# Designing an antibody Fv against a phage RNA polymerase alpha domain protein

An aspartate flanked by two leucines sits where a helix gives way to a loop, placing a negative charge amid hydrophobic side chains. It belongs to the target, an RNA polymerase alpha subunit C-terminal domain-containing protein from an uncultured Caudovirales phage.

Target sequence: MKKITEKEYQNALSICLAYQVQIENEISSINKSSNQILLIDLLGNGEFSPRFFNSLCQKLDLVTLFDLFQLNRKQILGIRGCGKYTLYEFDKLKEKYK

Starting Fv: VH: DVQLQESGPSLVKPSQTLSLTCSVTGDSSKVKSLSWIRKFPGNRLEYMGYVLYYGPGGYNPSLKSRISITRDTSKNQYYLDLNSVTTEDTATYYCANRRMIYWGQGTLVTVSA VL: DIVLTQSPATLSVTPGNSVSLSCRASQSVGSGLHWYQQKSHESPRLLIKYATTLESGIPSRFRGRGRGTRFRLSINSVETEDFGMYFCQQLYSNPLTFGGGTKLEIK

Predicted complex (target, then binder):
């Protein structure tokens, strides 16, 4: 019978703990309003590209997801460096946090 | 370079409206959304609220019935109106961009009878 | 409202020594915390943004650490120009709030 090594046990435990953290974060995310969601945290979580953050969020001096959602698509396209991919990322956020 | 400058009266009587202007000069592209902050005697800072370049503002709930923050994009100017002031509104008033990187020098407003 | 508690209220230090200032939040603010310096008769100056990121033009002797509810600002080898008030400020939840400040003064 094949013995399980201590390394295999610790790896499996690490995966279980990481999954628990992931589920807790997802539940916490669901309960937040857009006024409590920092754009810097979304960037850190990979919700949008660094280019989206730099060319839109920082250029317009935005802090929260609520600030971002006050923009319409025409206003976004009027910003130098913002085009179709910027709108794609914006639309993804709108759908996820509707 | 960008510069923010507060202007308005230094003395206001109780029950009147305190009106301040923030003028943005230099590289005004660095300031789009704007905040107002005040510092009371005793060094307590209070975030009063903000206005977005494209959109509405948000106000501190303690001030919501009395405060208005507006802007005139053609003049690169932002405005604070605080109604029905009392002596407790005596403070140094600052404007700063929404992320609070660029600050004005502040203007002291005294409310006294 | 999220209450930010700064300690100590006053910190006396001889130039050349290092100090650490504390800011504690009444609930988690993630990384949404800024540190400001304010000297007499000046406007606040941003030192550290989002808990750990040094603002452009700020000397590297300033360092921010922390996440969640506990934050620290460290100053290695304090210089005479560093004396003044230090404020933390949270950006996590409206209304945005500031700590009560720590006065850094010469011993």

All structures and effects described here came from computation, not experiment. Binder residues are marked VH or VL and numbered sequentially along each chain. Each variant was built on and compared with the working design, the best one so far.

Variant 1. In the presence of VH Y50H+Y54R+R98I, predicted binding to the target was diminished. Two CDR-H2 tyrosines became histidine and arginine, while CDR-H3 exchanged a positive charge for a branched hydrocarbon. Neither this variant nor the starting Fv could be placed reliably on the target, so contacts offered no explanation.

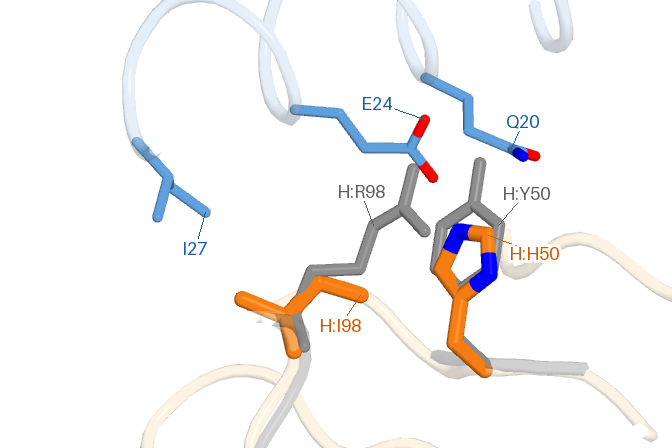
VH R98I and Y50H near target Q20, E24 and I27, with the old binder laid onto the new pose; old side chains are gray, new ones orange and target residues blue. Here and below, any dashes link polar atoms that lie close in one sampled model; some don't hold up in repeat predictions, and the text doesn't count them.

Variant 2. With VH V31I + VL L91R, the binder was predicted to bind less tightly. CDR-H1 gained a little bulk, and a hydrophobic CDR-L3 position became charged. The binding orientation remained uncertain, leaving the cause open.

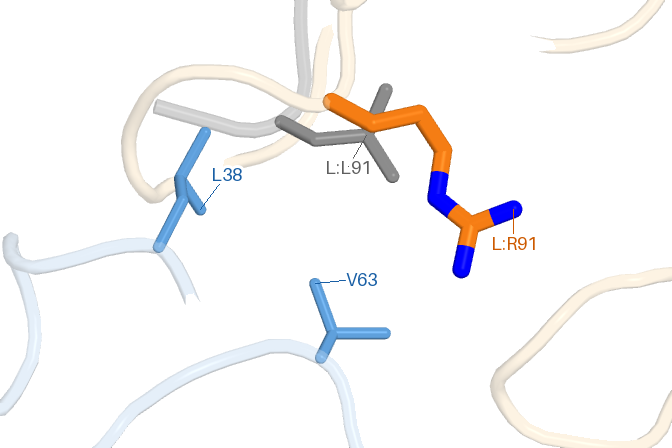
VL L91R with target L38 and V63.

Variant 3. In the VH R98F + VL G32S+Y92H variant, the binder's modelled hold was weaker. The replacements put an aromatic ring in CDR-H3, a hydroxyl in CDR-L1 and a smaller ring in CDR-L3. Again, no trustworthy complex emerged.

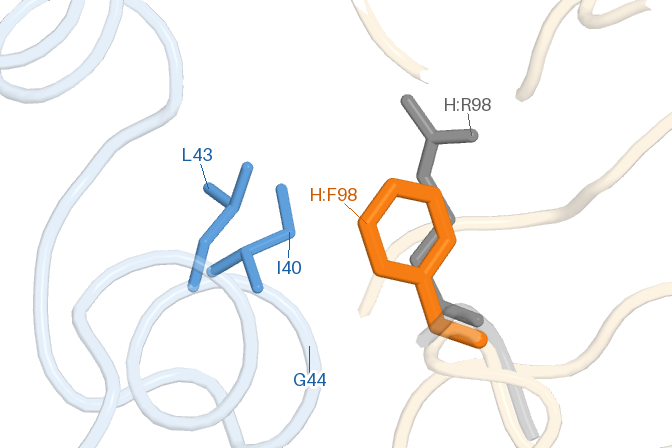
VH R98F with target I40, L43 and G44, the old binder laid onto the new pose.

Variant 4. In the presence of VH Y50N+P56A + VL L91F, computed binding was diminished. CDR-H2 lost an aromatic ring and the backbone restraint of proline, while CDR-L3 gained a ring. The placement was too doubtful to show which mattered.

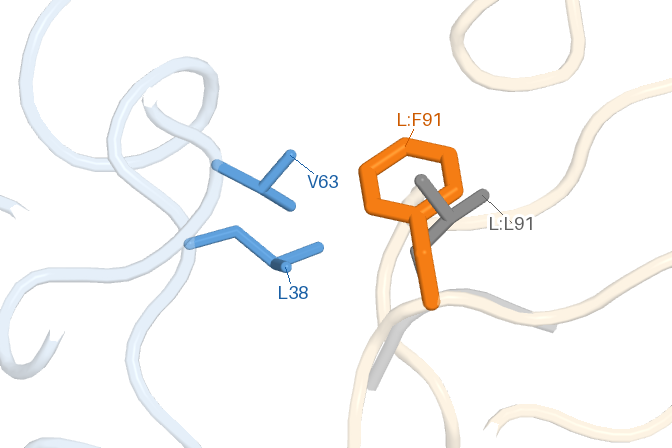
VL L91F with target L38 and V63, the old binder laid onto the new pose.

Variant 5. With VH S33R+P56F, the binder was expected to bind less tightly. Both replacements added bulk, charged in CDR-H1 and aromatic in CDR-H2, without producing a well-defined interface. The starting Fv remained the working design.

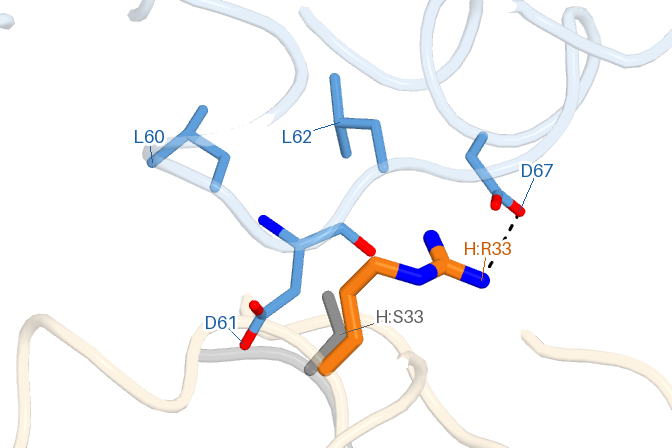
VH S33R with target L60, D61, L62 and D67, the old binder laid onto the new pose.

Variant 6. In the VH Y54F+R99G+I101E variant, the predicted hold was stronger, and the Fv now adopted a credible pose. In CDR-H2, VH F54 lay against target L60, L71, Q75 and I79, a largely hydrophobic patch that may suit a ring without tyrosine's hydroxyl. In CDR-H3, the backbone of VH G99 hydrogen-bonded to target D61, perhaps because removing the long side chain let the loop approach. VH E101 placed a negative charge near that same aspartate, a possible liability. No single replacement could be credited, and all three entered the working design.

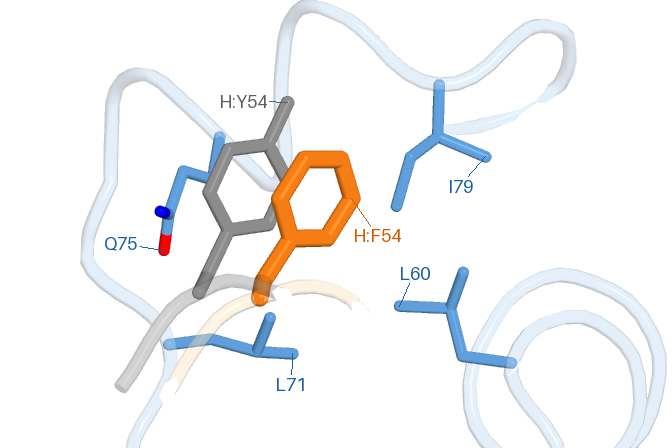
VH Y54F with target L60, L71, Q75 and I79.

Variant 7. In the presence of VH L52S + VL G32R+L91V, predicted binding was greatly diminished. VH L52 had rested against target D67 and Q70, while both VL residues had only grazed target L38. The pose now became unreliable. Serine may have offered too little packing surface, or arginine may have crowded the space beside target L38.

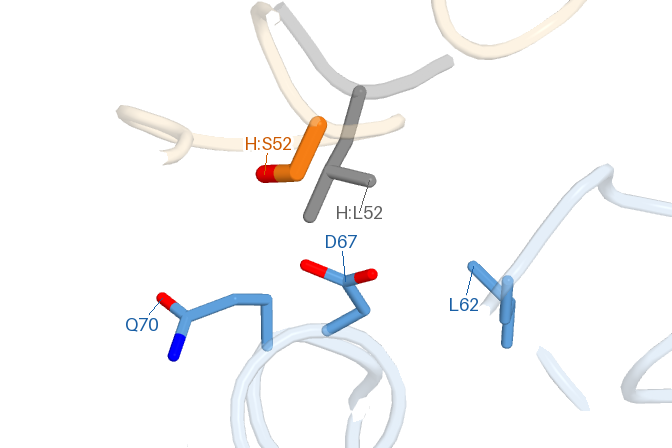
VH L52S with target L62, D67 and Q70.

Variant 8. With VH Y53A+G57S + VL Y50H, the binder was modelled to bind far less tightly. VH Y53 and G57 had brushed target L60 and F66, respectively, and VL Y50 in CDR-L2 had covered target L38 and I40. A smaller, more polar histidine plausibly suited that hydrophobic pair poorly, although the variant gave no dependable structure to check.

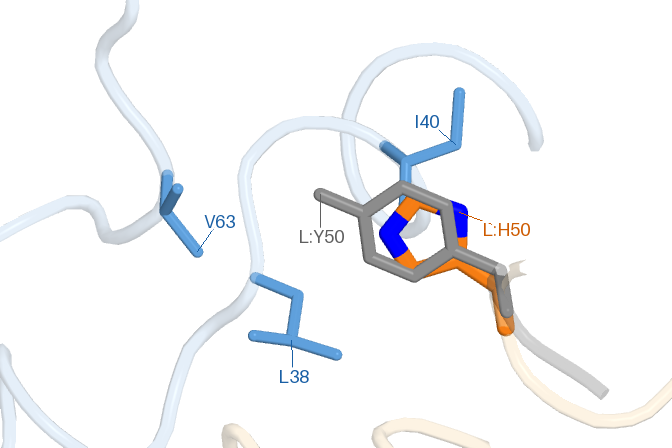
VL Y50H with target L38, I40 and V63.

Variant 9. In the VH F54Y+N97R+R98M variant, the computed hold was much weaker, and the pose lost definition. VH N97 had hydrogen-bonded to target D61, while VH R98 had lain along target D61 and V63 and formed a salt bridge with target D67. Methionine could not supply that charge, and arginine was much longer than the asparagine it replaced. Restoring the hydroxyl at VH 54, beside the hydrophobic patch, may have added to the cost.

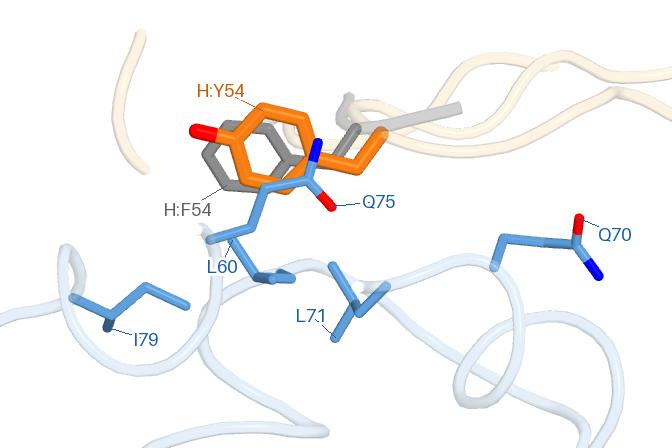
VH F54Y with target L60, Q70, L71, Q75 and I79, the variant laid onto the earlier pose.

Variant 10. In the presence of VH G99K + VL Y50M, expected binding was sharply diminished, with no convincing placement. Lysine may have hindered the backbone approach that VH G99 had made to target D61. Alternatively, flexible methionine may have been a poor substitute for a flat ring against target L38 and I40.

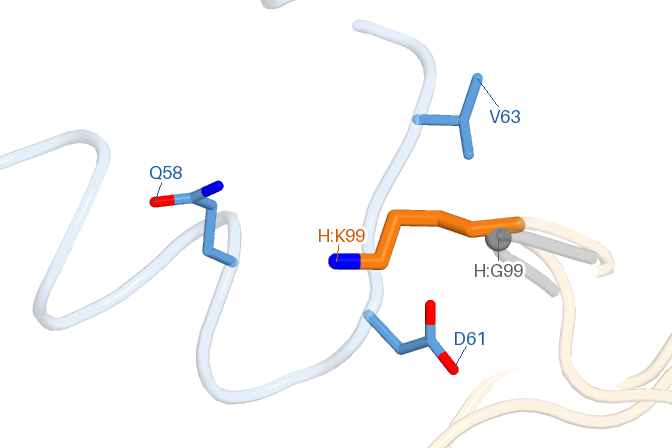
VH G99K with target Q58, D61 and V63, the variant laid onto the earlier pose.

Variant 11. With VH F54Y + VL Y50F+L91Y, the binder was predicted to bind far less tightly, and its orientation became uncertain. VH 54 regained a hydroxyl at the hydrophobic patch, VL 50 lost one near target I40, and VL 91 grew beside target L38. Both returns to tyrosine at VH 54 had now fared badly, suggesting a preference for phenylalanine, though neither was tested alone.

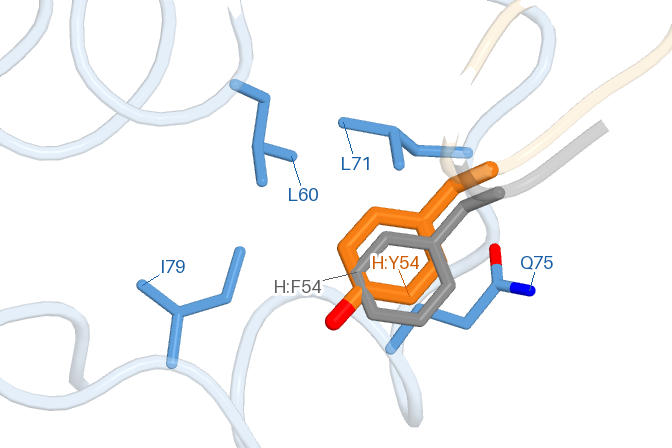
VH F54Y with target L60, L71, Q75 and I79, the variant laid onto the earlier pose.

Variant 12. In the VH G58V + VL G30S+E55Q variant, the modelled hold was much stronger. None of the three original residues had touched the target consistently. Now VH V58 set its hydrophobic side chain against target F66, and VL S30 hydrogen-bonded to target D41, a natural partner for a hydroxyl. VL Q55 still had no regular partner. The pose also shifted: VH P56 met target Q70, framework residue VL R67 formed a salt bridge with target D41, and VL Y92 hydrogen-bonded to the backbone of target Q36, while VL Y50 left target L38. The gain probably reflected this broader engagement by both chains. All three replacements were carried forward.

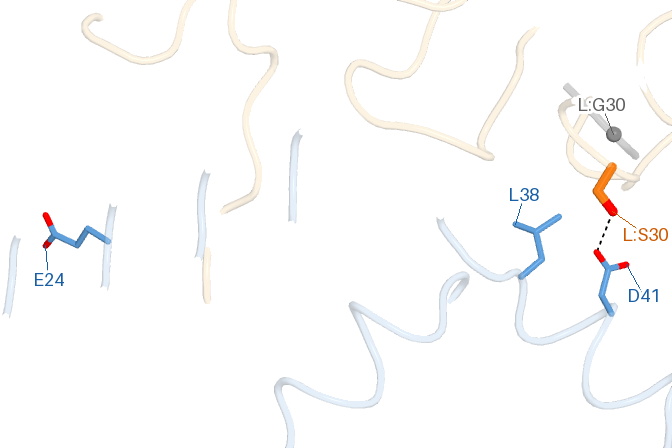
VL G30S with target E24, L38 and D41.

Variant 13. In the presence of VH Y50L+R98Y, computed binding was greatly diminished. VH Y50 had pressed against target D67 and hydrogen-bonded to it, whereas leucine made no lasting contact. VH Y98 kept the contacts with target D61 and V63, but offered target D67 packing and a neutral hydrogen bond in place of a salt bridge. VH S33 also lost its bond to the backbone of target L60. A likely reading was that target D67 favored having both a hydroxyl and a positive charge nearby.

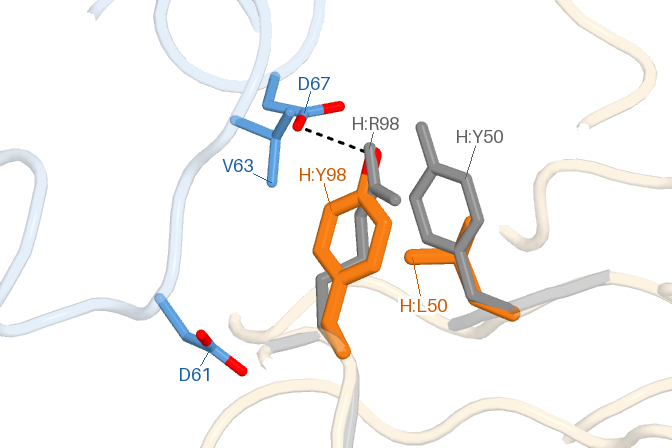
VH R98Y and Y50L with target D61, V63 and D67, the old binder laid onto the new pose.

Variant 14. With VH S33A+L34A, the binder was expected to bind more tightly. In CDR-H1, VH A33 gave up serine's hydrogen bond to the backbone of target L60 and only skimmed target L60 and D61. VH 34 had no consistent target contact before or after, and VH F54 lost its packing against target L60. These contacts did not explain the gain, though smaller side chains may have let the loop settle more comfortably. Both replacements joined the working design.

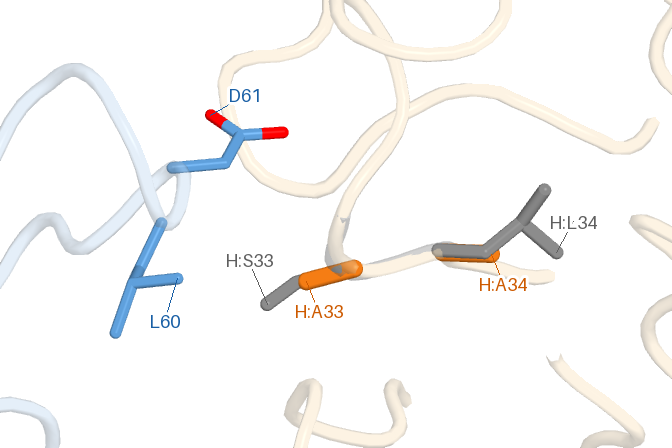
VH S33A and L34A with target L60 and D61, the old binder laid onto the new pose.

Variant 15. In the VH R98I + VL Y50L variant, the predicted hold was much weaker, and no reliable pose remained. Isoleucine could not reproduce the salt bridge from VH R98 to target D67, and leucine removed the VL ring that had leaned on target I40. Losing either could have unsettled the complex.

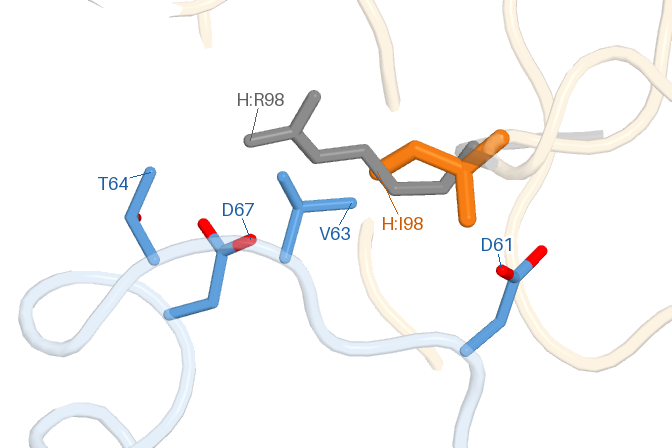
VH R98I with target D61, V63, T64 and D67, the variant laid onto the earlier pose.

Variant 16. In the presence of VH K32R+L52M + VL L91M, modelled binding was diminished. These conservative replacements kept their partners: VH R32 met target L60, VL M91 met target V63, and VH M52 met target D67 and Q70 while also reaching target L62. VH F54 regained target L60, but VH Y53 lost it, and VH N97 no longer packed against target D61. The new side chains may have fitted at their neighbors' expense.

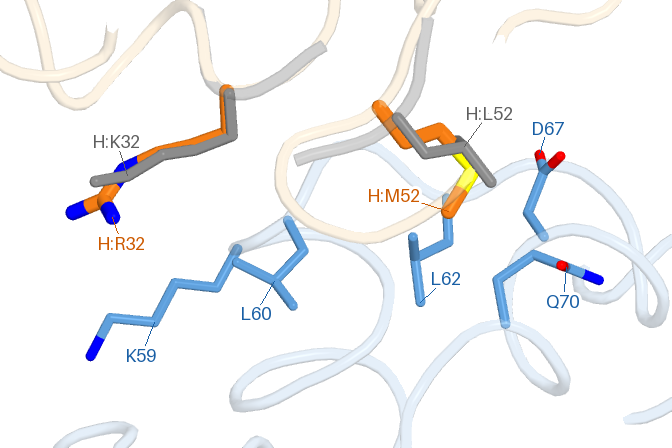
VH L52M and K32R with target K59, L60, L62, D67 and Q70, the old binder laid onto the new pose.

Variant 17. With VH L52F+N97S, the binder was predicted to bind far less tightly. VH F52 still lay against target D67 and Q70, but the shorter VH S97 scarcely reached target D61 and lost asparagine's hydrogen bond. VH Y53 and P56 also parted from target L60 and Q70, respectively, although VL S93 gained contact with target Q36. Both the missing bond and a CDR-H2 disturbed by the larger ring were plausible causes.

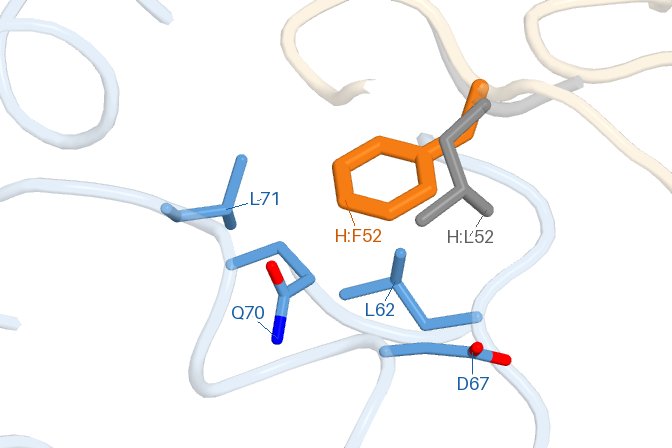
VH L52F with target L62, D67, Q70 and L71.

Variant 18. In the VH A33L + VL G32A variant, the computed hold was much weaker, and the Fv could no longer be placed with confidence. VH A33 had lightly touched target L60 and D61, as VL G32 had target L38. Enlarging them may have caused crowding, since a light contact need not mean spare room.

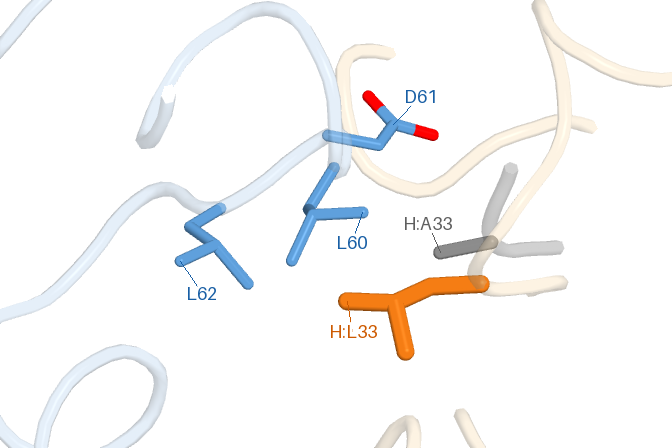
VH A33L with target L60, D61 and L62.

The best design overall was variant 14, predicted to bind far more strongly than the starting Fv and with a confidently modelled interface. It carried VH S33A+L34A+Y54F+G58V+R99G+I101E and VL G30S+E55Q.

Final Fv: VH: DVQLQESGPSLVKPSQTLSLTCSVTGDSSKVKAASWIRKFPGNRLEYMGYVLYFGPGVYNPSLKSRISITRDTSKNQYYLDLNSVTTEDTATYYCANRGMEYWGQGTLVTVSA VL: DIVLTQSPATLSVTPGNSVSLSCRASQSVSSGLHWYQQKSHESPRLLIKYATTLQSGIPSRFRGRGRGTRFRLSINSVETEDFGMYFCQQLYSNPLTFGGGTKLEIK

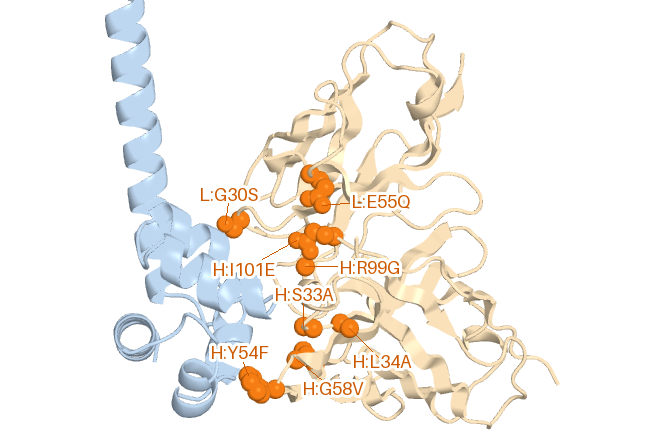
The whole final complex, with the target pale blue, the binder pale orange and side chains that differ from the start as orange spheres.

Because replacements always came in groups, the preferences at individual positions remained inferences. Above all, the predictions favored polar partners for the target's aspartates. Target D61 took hydrogen bonds from VH N97 and the backbones of VH R98 and G99. Target D67 paired with the tyrosine at VH 50 and the positive charge of VH R98, and target D41 with the small hydroxyl-bearing VL S30 and S31 and the charged VL R67. VH E101 persisted beside target D61, with no evidence that its like charge helped.

Around these bonds, the predictions favored closely fitted packing: phenylalanine at VH 54 against target L71 and Q75, leucine at VH 52 and proline at VH 56 against target Q70, and VH K32 and Y53 against target L60. VL contributed leucine at 91 against target V63, tyrosine at 50 against target I40, and tyrosine at 92 beside target K32, Q36 and L38. The changes to avoid, judging from the variants predicted to bind less well, were removing the charge at VH 98, replacing VH N97 or either chain's Y50, restoring the hydroxyl at VH 54, reshaping VH L52, and adding bulk at VH 33, VH 99 or VL 32.